The target is the condensin complex subunit 1 C-terminal domain-containing protein from Gnathostomata.

Target sequence: MAWLVDHVFAVREAATNNLKKLTQKFGKIWAQNTIIPKVLAMSSNPNYLHRMTTLFCVNVLHDVCGKDITTKIMLPTVLRMGSDAVANVRFNVAKTLQKIGPTLDYKQVDLSRPPLHTEVKPVLDRLSRDQDIDVKYFAQEALVVLCLN

Starting minibinder sequence: GKEALLRRYEELAKRLSDAIFGLSDLGNPEDNPTIARRLDELLRLLFDLYFVANAIYGSPDYREAEANLRAAAREVERQIREYEAYAEEKRRS

Modelled complex:
């Protein structure tokens, strides 16, 4: 069973990497108009495994889509998923926030209230007090890695 | 069993990926409505296969996953034939 579980994860990652390659080929504006709406629509699927697919796709797409699309288009959905009823989704939100943080509008010199402090930190702070031990762990790790503690 | 289903999923995903990138080499979807439509259908099938992989992983009842995989395989093959016909037409122009 461990081999089958690892293999399923590898297959999932390969499938989401196709979206990254298409975005590199056709550009981030194309992805914003075609791929990203489909990805974000899965975030409300009644099956939590499909909701996690949104997060896996965001993990793959954030750097090729760049800071404006990641911050303005994908981040609001990821943050909303932090209230998911299923702990597996919530701790994957923390992992996704940790991963995409460097892509967000990270340069605070603009003083337009950088999204790490105004949007991400409040969600991670809440998740760091989650009743689920894995959610707490990954939220605390994300706060450390992103220097928000 | 699950191993056979996973191998069939991988084969379909590979063929679908090859068709997606082959189609993407024929032109830009922003300038070509046929490429845009066919690419959208192939991406939908990619997500359908993703759901099959989730079902194989998360459920002891993989009979439904097997039926969904057979249905997806038929549709992937149909879309690949349409892509190949389109690719041949483009080479003539």

All structures and binding changes described here were predicted computationally, not measured.

## Trial 1: S24Y, L39M and Y50E

Combining S24Y in the binder's first helix with L39M and Y50E in its second was predicted to be harmful. In the starting design, S24 hydrogen-bonded to target K25, both S24 and L39 lay against target F26, and Y50 rested on target R12 and T53. The variant could not be placed reliably on the target, so its contacts were unknown. Crowding at position 24 and the loss of an aromatic surface at position 50 were both plausible causes. The starting sequence remained the working design.

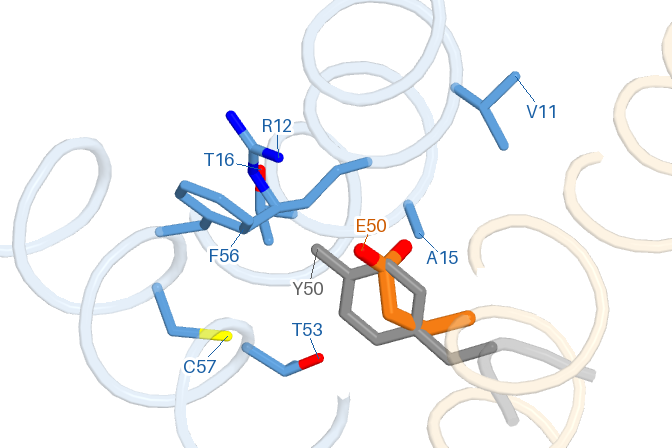
Y50E near target R12, T53 and F56, with the old side chain in gray, the new one in orange and target residues in blue. Dashes in these pictures mark polar contacts in a single prediction; the text follows the consensus of the predictions, so the two can differ.

## Trial 2: F51M and Y57E

Two changes in helix 2, F51M and Y57E, were predicted to be harmless but no improvement, and were set aside. Methionine at position 51 kept the phenylalanine's contact with target H50 while losing target M42. Glutamate at position 57 gave up the tyrosine's contacts with target V5 and V8 for a salt bridge to target R12. That charge pair, along with new contacts from binder L46, F47 and Y50, may have offset the lost nonpolar packing.

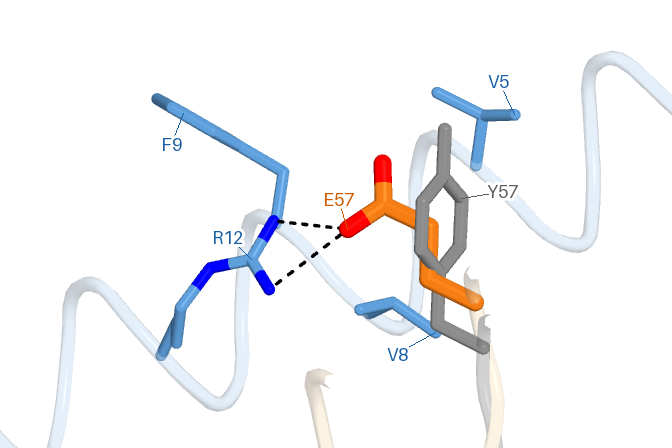
Y57E beside target V5, V8, F9 and R12.

## Trial 3: L43M and L46F

Predicted binding stayed about the same with L43M and L46F, both in helix 2, and neither was retained. Where L43 had met target L22, methionine also reached target L19 and I35. Phenylalanine at position 46 added target A14 to the leucine's partners, target A15 and N18. Meanwhile, binder K2 and N54 lost contact with target L4 and L49, respectively. Broader packing in one place did not make a better interface overall.

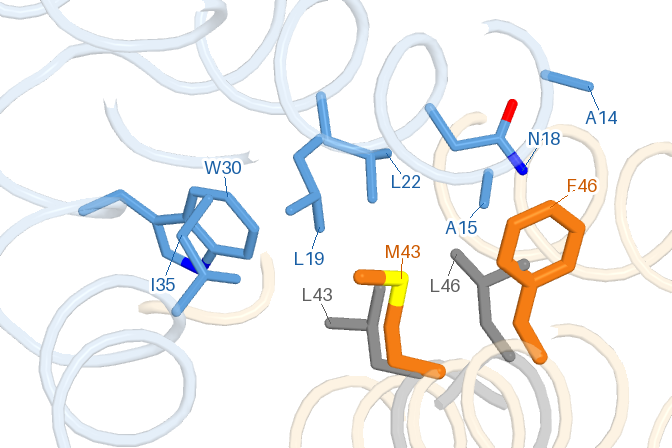
L43M and L46F among target A14, A15, N18, L19, L22 and I35.

## Trial 4: E3D, R38A and F51M

E3D in helix 1, together with R38A and F51M in helix 2, was predicted to be neutral, leaving the working design unchanged. The shorter acid at position 3 still lay against target W3, and position 38 had no lasting target contact with either side chain. This time M51 preserved both of the phenylalanine's partners, target M42 and H50, suggesting that a flexible nonpolar chain could stand in for the ring.

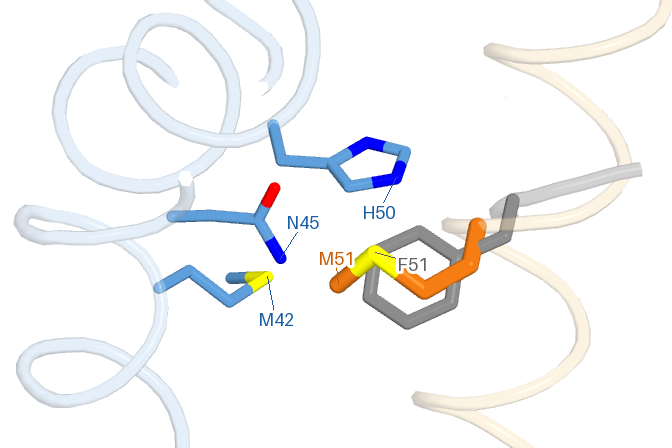
F51M with target M42, N45 and H50.

## Trial 5: E10R

The charge reversal E10R in helix 1 was predicted to be harmless, with no gain to carry forward. Glutamate had hydrogen-bonded to target H7, whereas arginine found no steady partner. Elsewhere, binder L43 gained target W30 and binder L6 lost target L4. The hydrogen bond apparently contributed little, as often happens when water can satisfy the same polar groups.

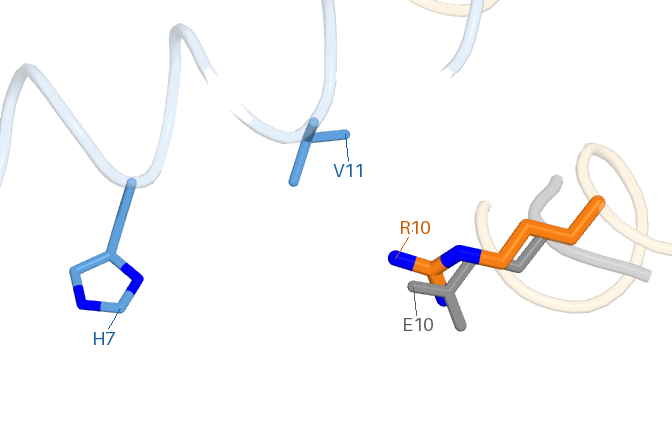
E10R beside target H7 and V11.

## Trial 6: F47I

On its own, F47I in helix 2 was predicted to be harmful, so the phenylalanine stayed. Its ring had nestled against the nonpolar target residues L19 and M42, while the variant yielded no trustworthy bound arrangement. Isoleucine is also hydrophobic, but it is shorter and branches close to the backbone. The site therefore seemed to need the reach or flat shape of the ring as well as its greasy character.

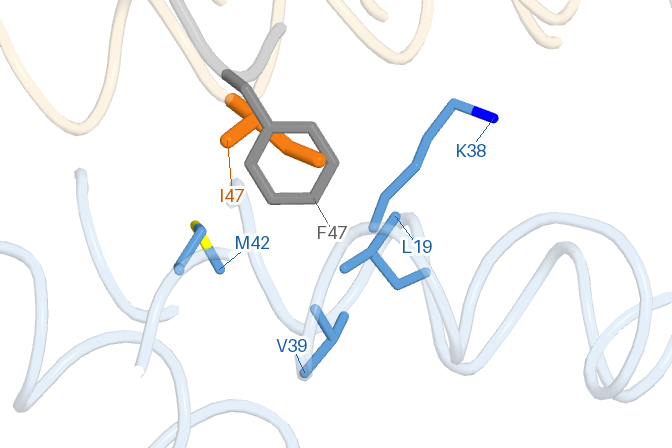
F47I with target L19, K38, V39 and M42.

## Trial 7: S24A, L46A and N54A

S24A in helix 1, with L46A and N54A in helix 2, was predicted to be very helpful, and this variant became the working design. A24 lost the serine's hydrogen bond but stayed against target K25 and F26. A46 kept target A15 and released target N18. A54 only grazed target V8 and L49, where asparagine had leaned on target L49 and H50.

Contacts shifted elsewhere too. Binder E10, I20 and E30 picked up target A10, N18 and W30, respectively, while binder F47 and F51 left target M42 and binder Y50 left target T53. Smaller side chains may have let the helices settle into a better fit, although no single alanine could be credited.

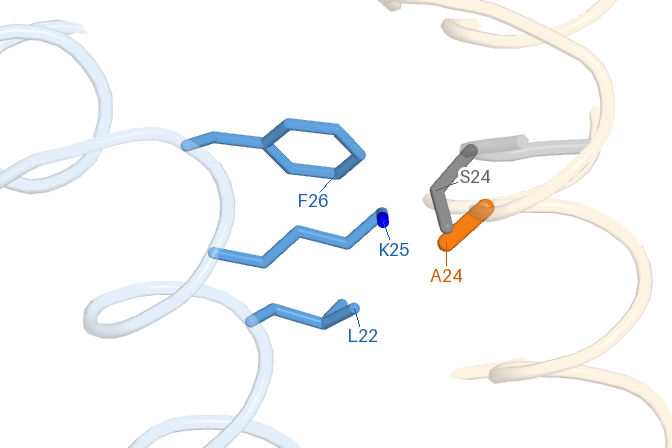
S24A next to target L22, K25 and F26.

## Trial 8: F21Y and A24L

The helix 1 pair F21Y and A24L was predicted to be very harmful and was discarded. F21 had lain across target N18, K21 and L22, with A24 against target K25 and F26. No dependable complex emerged for the variant. As in trial 1, a large residue at position 24 accompanied a setback, which suggested limited room there. The added hydroxyl at position 21 could also have contributed, since burying a polar group without a partner is costly.

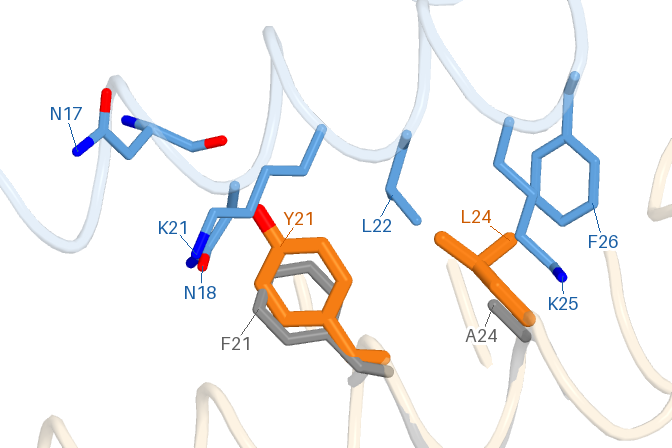
F21Y and A24L, with the variant laid onto the earlier design's pose, near target N18, K21, L22, K25 and F26.

## Trial 9: A13S, A46L and F51P

A13S in helix 1, with A46L and F51P in helix 2, harmed predicted binding, and the working design was kept. Serine at position 13 lost the alanine's contact with target V11. Leucine at position 46 merely brushed target A15, N18 and L19, whereas alanine had sat firmly on the first of these. Proline at position 51 retained target H50 but lost target L49 and T53. Because proline lacks the backbone hydrogen that a helix uses for bonding, it was a likely contributor, though its effect was not isolated.

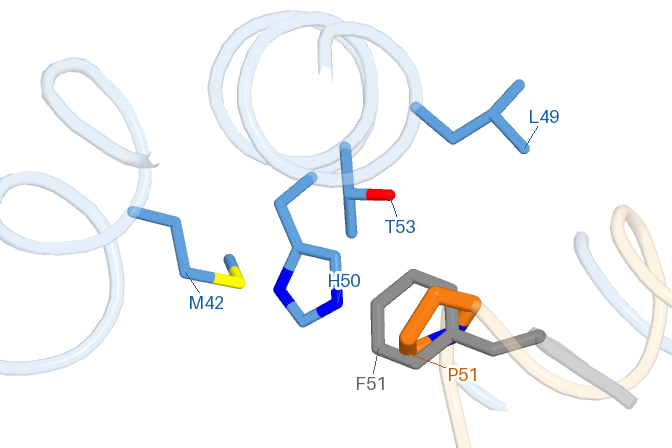
F51P with target M42, L49, H50 and T53.

## Trial 10: A54S and A72L

Together, A54S in helix 2 and A72L in helix 3 were predicted to be helpful, and both entered the working design. Serine, like alanine, made only glancing contact with target V8 and L49, and position 72 had no steady target partner before or after. The contacts did not explain the gain, and either change could have been responsible.

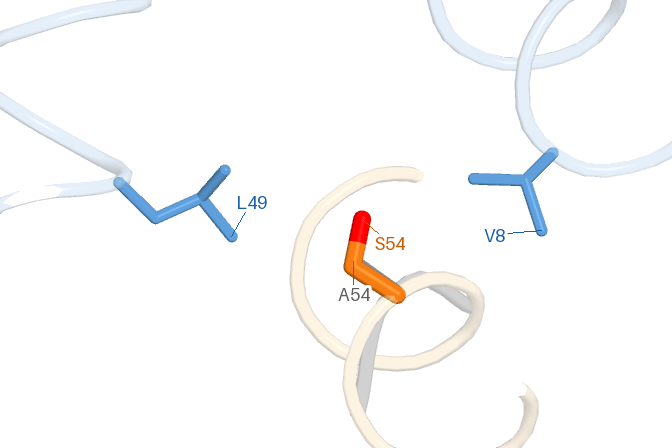
A54S near target V8 and L49.

## Trial 11: D40E

Lengthening an acid in helix 2 through D40E was predicted to make little difference, so aspartate was retained. Both residues formed a salt bridge with target K38, and glutamate also lay along that lysine's side chain. The charge pair seemed to tolerate either length, perhaps because lysine is flexible enough to adjust.

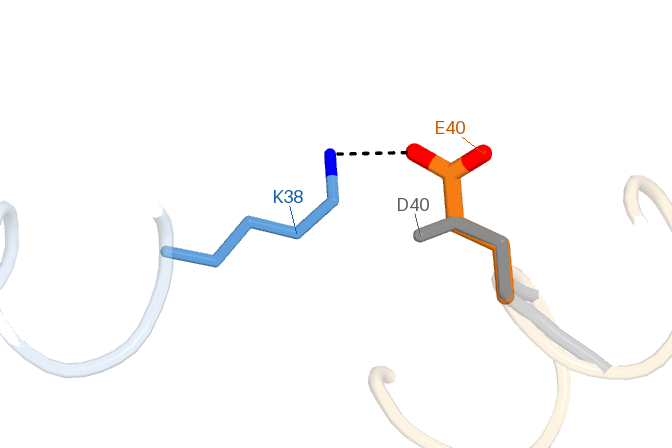
D40E and target K38.

## Trial 12: E10L, S17D and L43P

A variant carrying E10L and S17D in helix 1 and L43P in helix 2 was predicted to bind less well and was dropped. L10 replaced the hydrogen bond to target H7 with packing against target H7, A10 and V11. D17 lost the serine's hydrogen bond to target N18. P43 only skimmed target L19 and L22, where leucine had engaged both, along with target N18. Since the hydrogen bond at position 10 had been dispensable in trial 5, suspicion fell more on the aspartate and the mid-helix proline, without separating them.

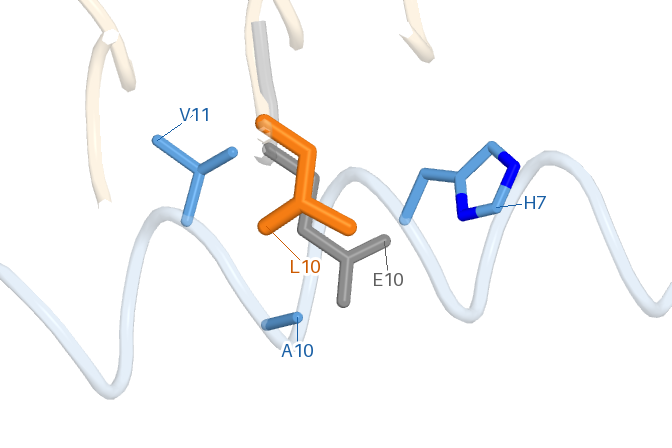
E10L beside target H7, A10 and V11.

## Trial 13: Y9A

The single change Y9A in helix 1 was predicted to be helpful and joined the working design. Tyrosine and alanine each made only marginal contact with target V11, so the contacts offered no explanation. One possibility was that alanine, which favors helical structure, supported helix 1 better than a bulky ring that contributed little to the interface.

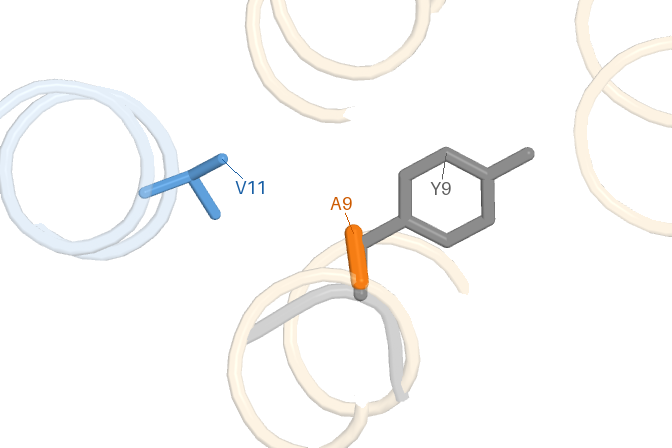
Y9A near target V11.

## Trial 14: N28F and S54W

N28F in the loop after helix 1 and S54W in helix 2 were predicted to be harmless, but brought no advantage and were not kept. F28 turned a faint contact with target F26 into a firm one. W54 spread over target V5, V8, F9 and L49, well beyond the serine's reach. Binder A53 also gained target V8, while binder E30 lost target W30. Position 54 evidently had room for a large residue, which argued against simple crowding there as the explanation for trial 7.

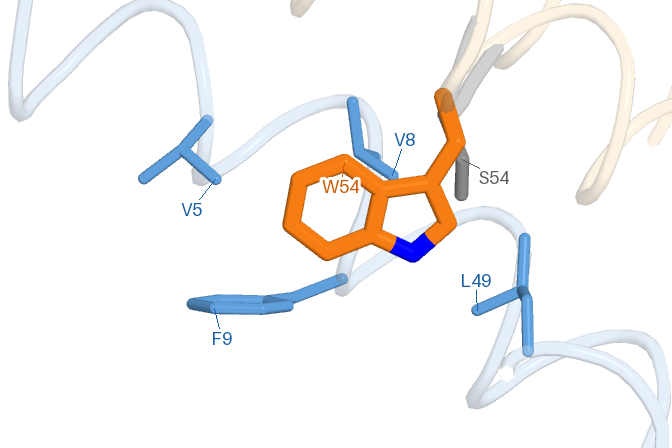
S54W among target V5, V8, F9 and L49.

## Trial 15: Y57I

With Y57I in helix 2, predicted binding was essentially unchanged, and tyrosine stayed in the working design. Isoleucine covered the same nonpolar patch of target L4, V5 and V8, and binder E3 gained a contact with target W3. Unlike position 47, this site accepted a branched aliphatic side chain in place of a ring.

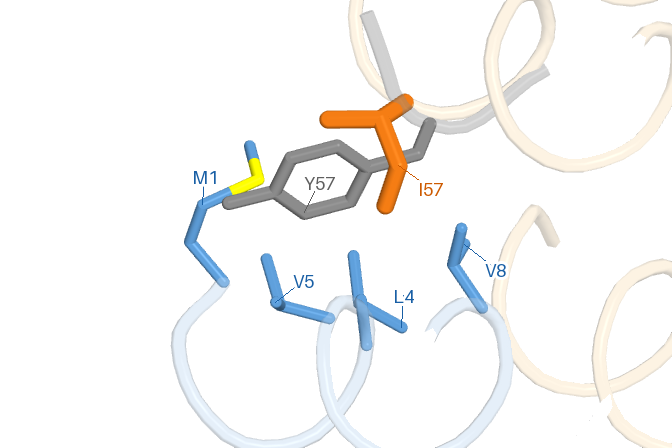
Y57I with target M1, L4, V5 and V8.

## Trial 16: E3R and L49A

Pairing E3R in helix 1 with L49A in helix 2 was predicted to be neutral, and neither change was adopted. Arginine kept the glutamate's contact with target L4 and added a hydrogen bond to the backbone of target A2. Position 49 scarcely reached target V11 with either side chain, and binder L39 lost target F26. Taken with trial 4, this suggested that position 3 had little preference for length or charge.

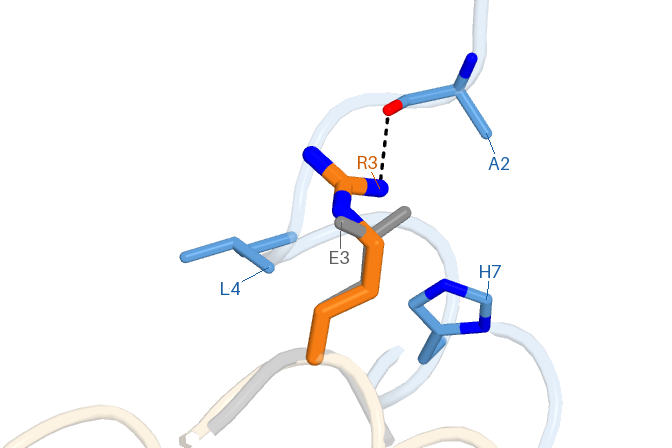
E3R near target A2, L4 and H7.

## Trial 17: K2Y and D40W

K2Y in helix 1 combined with D40W in helix 2 was predicted to be strongly harmful, and the working design stood. Position 2 remained at the fringe of target L4. Tryptophan at position 40 lay against target I35 and K38 but could not replace the aspartate's salt bridge. Binder L39 and F47 also lost target F26 and T16, respectively. The missing charge pair and the added bulk offered the likeliest explanation, although K2Y could not be excluded.

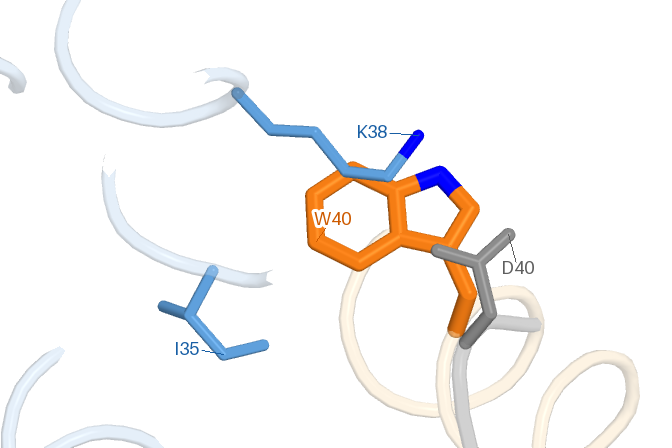
D40W beside target I35 and K38.

## Trial 18: Y57F

Removing a hydroxyl from helix 2 through Y57F was predicted to be harmless, without a benefit that would alter the working design. Phenylalanine met target L4, V5 and V8 just as tyrosine had, consistent with a contact that made little use of the hydroxyl.

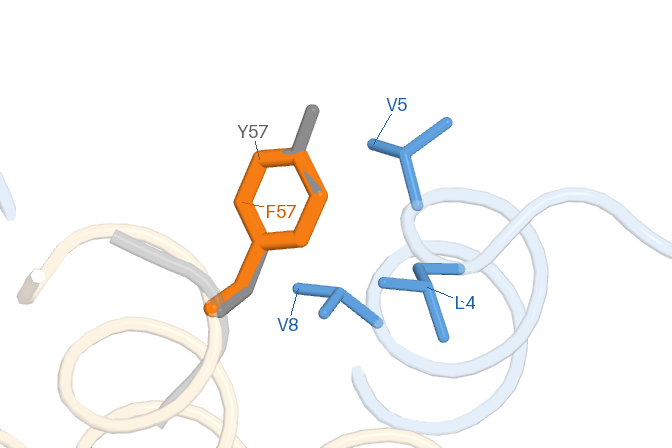
Y57F with target L4, V5 and V8.

## The resulting design

The best design in the series was the variant from trial 13, carrying Y9A, S24A, L46A, N54S and A72L relative to the start. It ranked far above the starting design in predicted binding, and its interface was modelled with confidence.

Final sequence: GKEALLRRAEELAKRLSDAIFGLADLGNPEDNPTIARRLDELLRLAFDLYFVASAIYGSPDYREAEANLRALAREVERQIREYEAYAEEKRRS

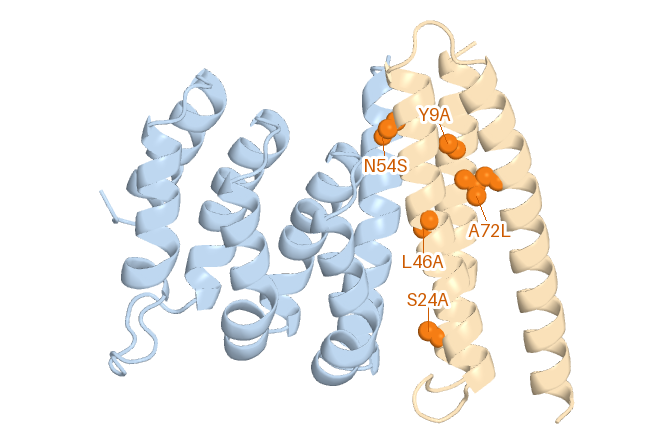
The whole final complex, with the target in pale blue, the binder in pale orange and side chains that differ from the start as orange spheres.

## What the predictions favored

The predictions favored two binder helices presenting a largely nonpolar face to the target's helices. Position 47 gave the clearest evidence: phenylalanine was preferred to isoleucine, and in the final complex it met target A15, T16, L19, T53 and C57. Binder L43, Y50 and F51 flanked it, with methionine tolerated at positions 43 and 51. Binder L6, A13, I20 and F21 extended the surface along helix 1, and P29 in the loop covered target F26 and W30, although their individual importance was not established.

Small residues were favored beside these larger ones. Alanine helped at binder position 9, and alanines at 24 and 46 belonged to the most helpful combination, though position 46 had also tolerated phenylalanine. Among polar contacts, the predictions supported an acid of either length at position 40, opposite target K38. The final design also kept S17 hydrogen-bonded to target N18 and D25 paired with target K25. Binder positions 3, 10, 54 and 57 accepted quite different side chains, and extra contacts there did not reliably improve the outcome.

The changes to avoid were isoleucine at position 47 and, on the less direct evidence of combined changes, bulky residues at 24, tryptophan at 40, glutamate at 50 and proline within helix 2.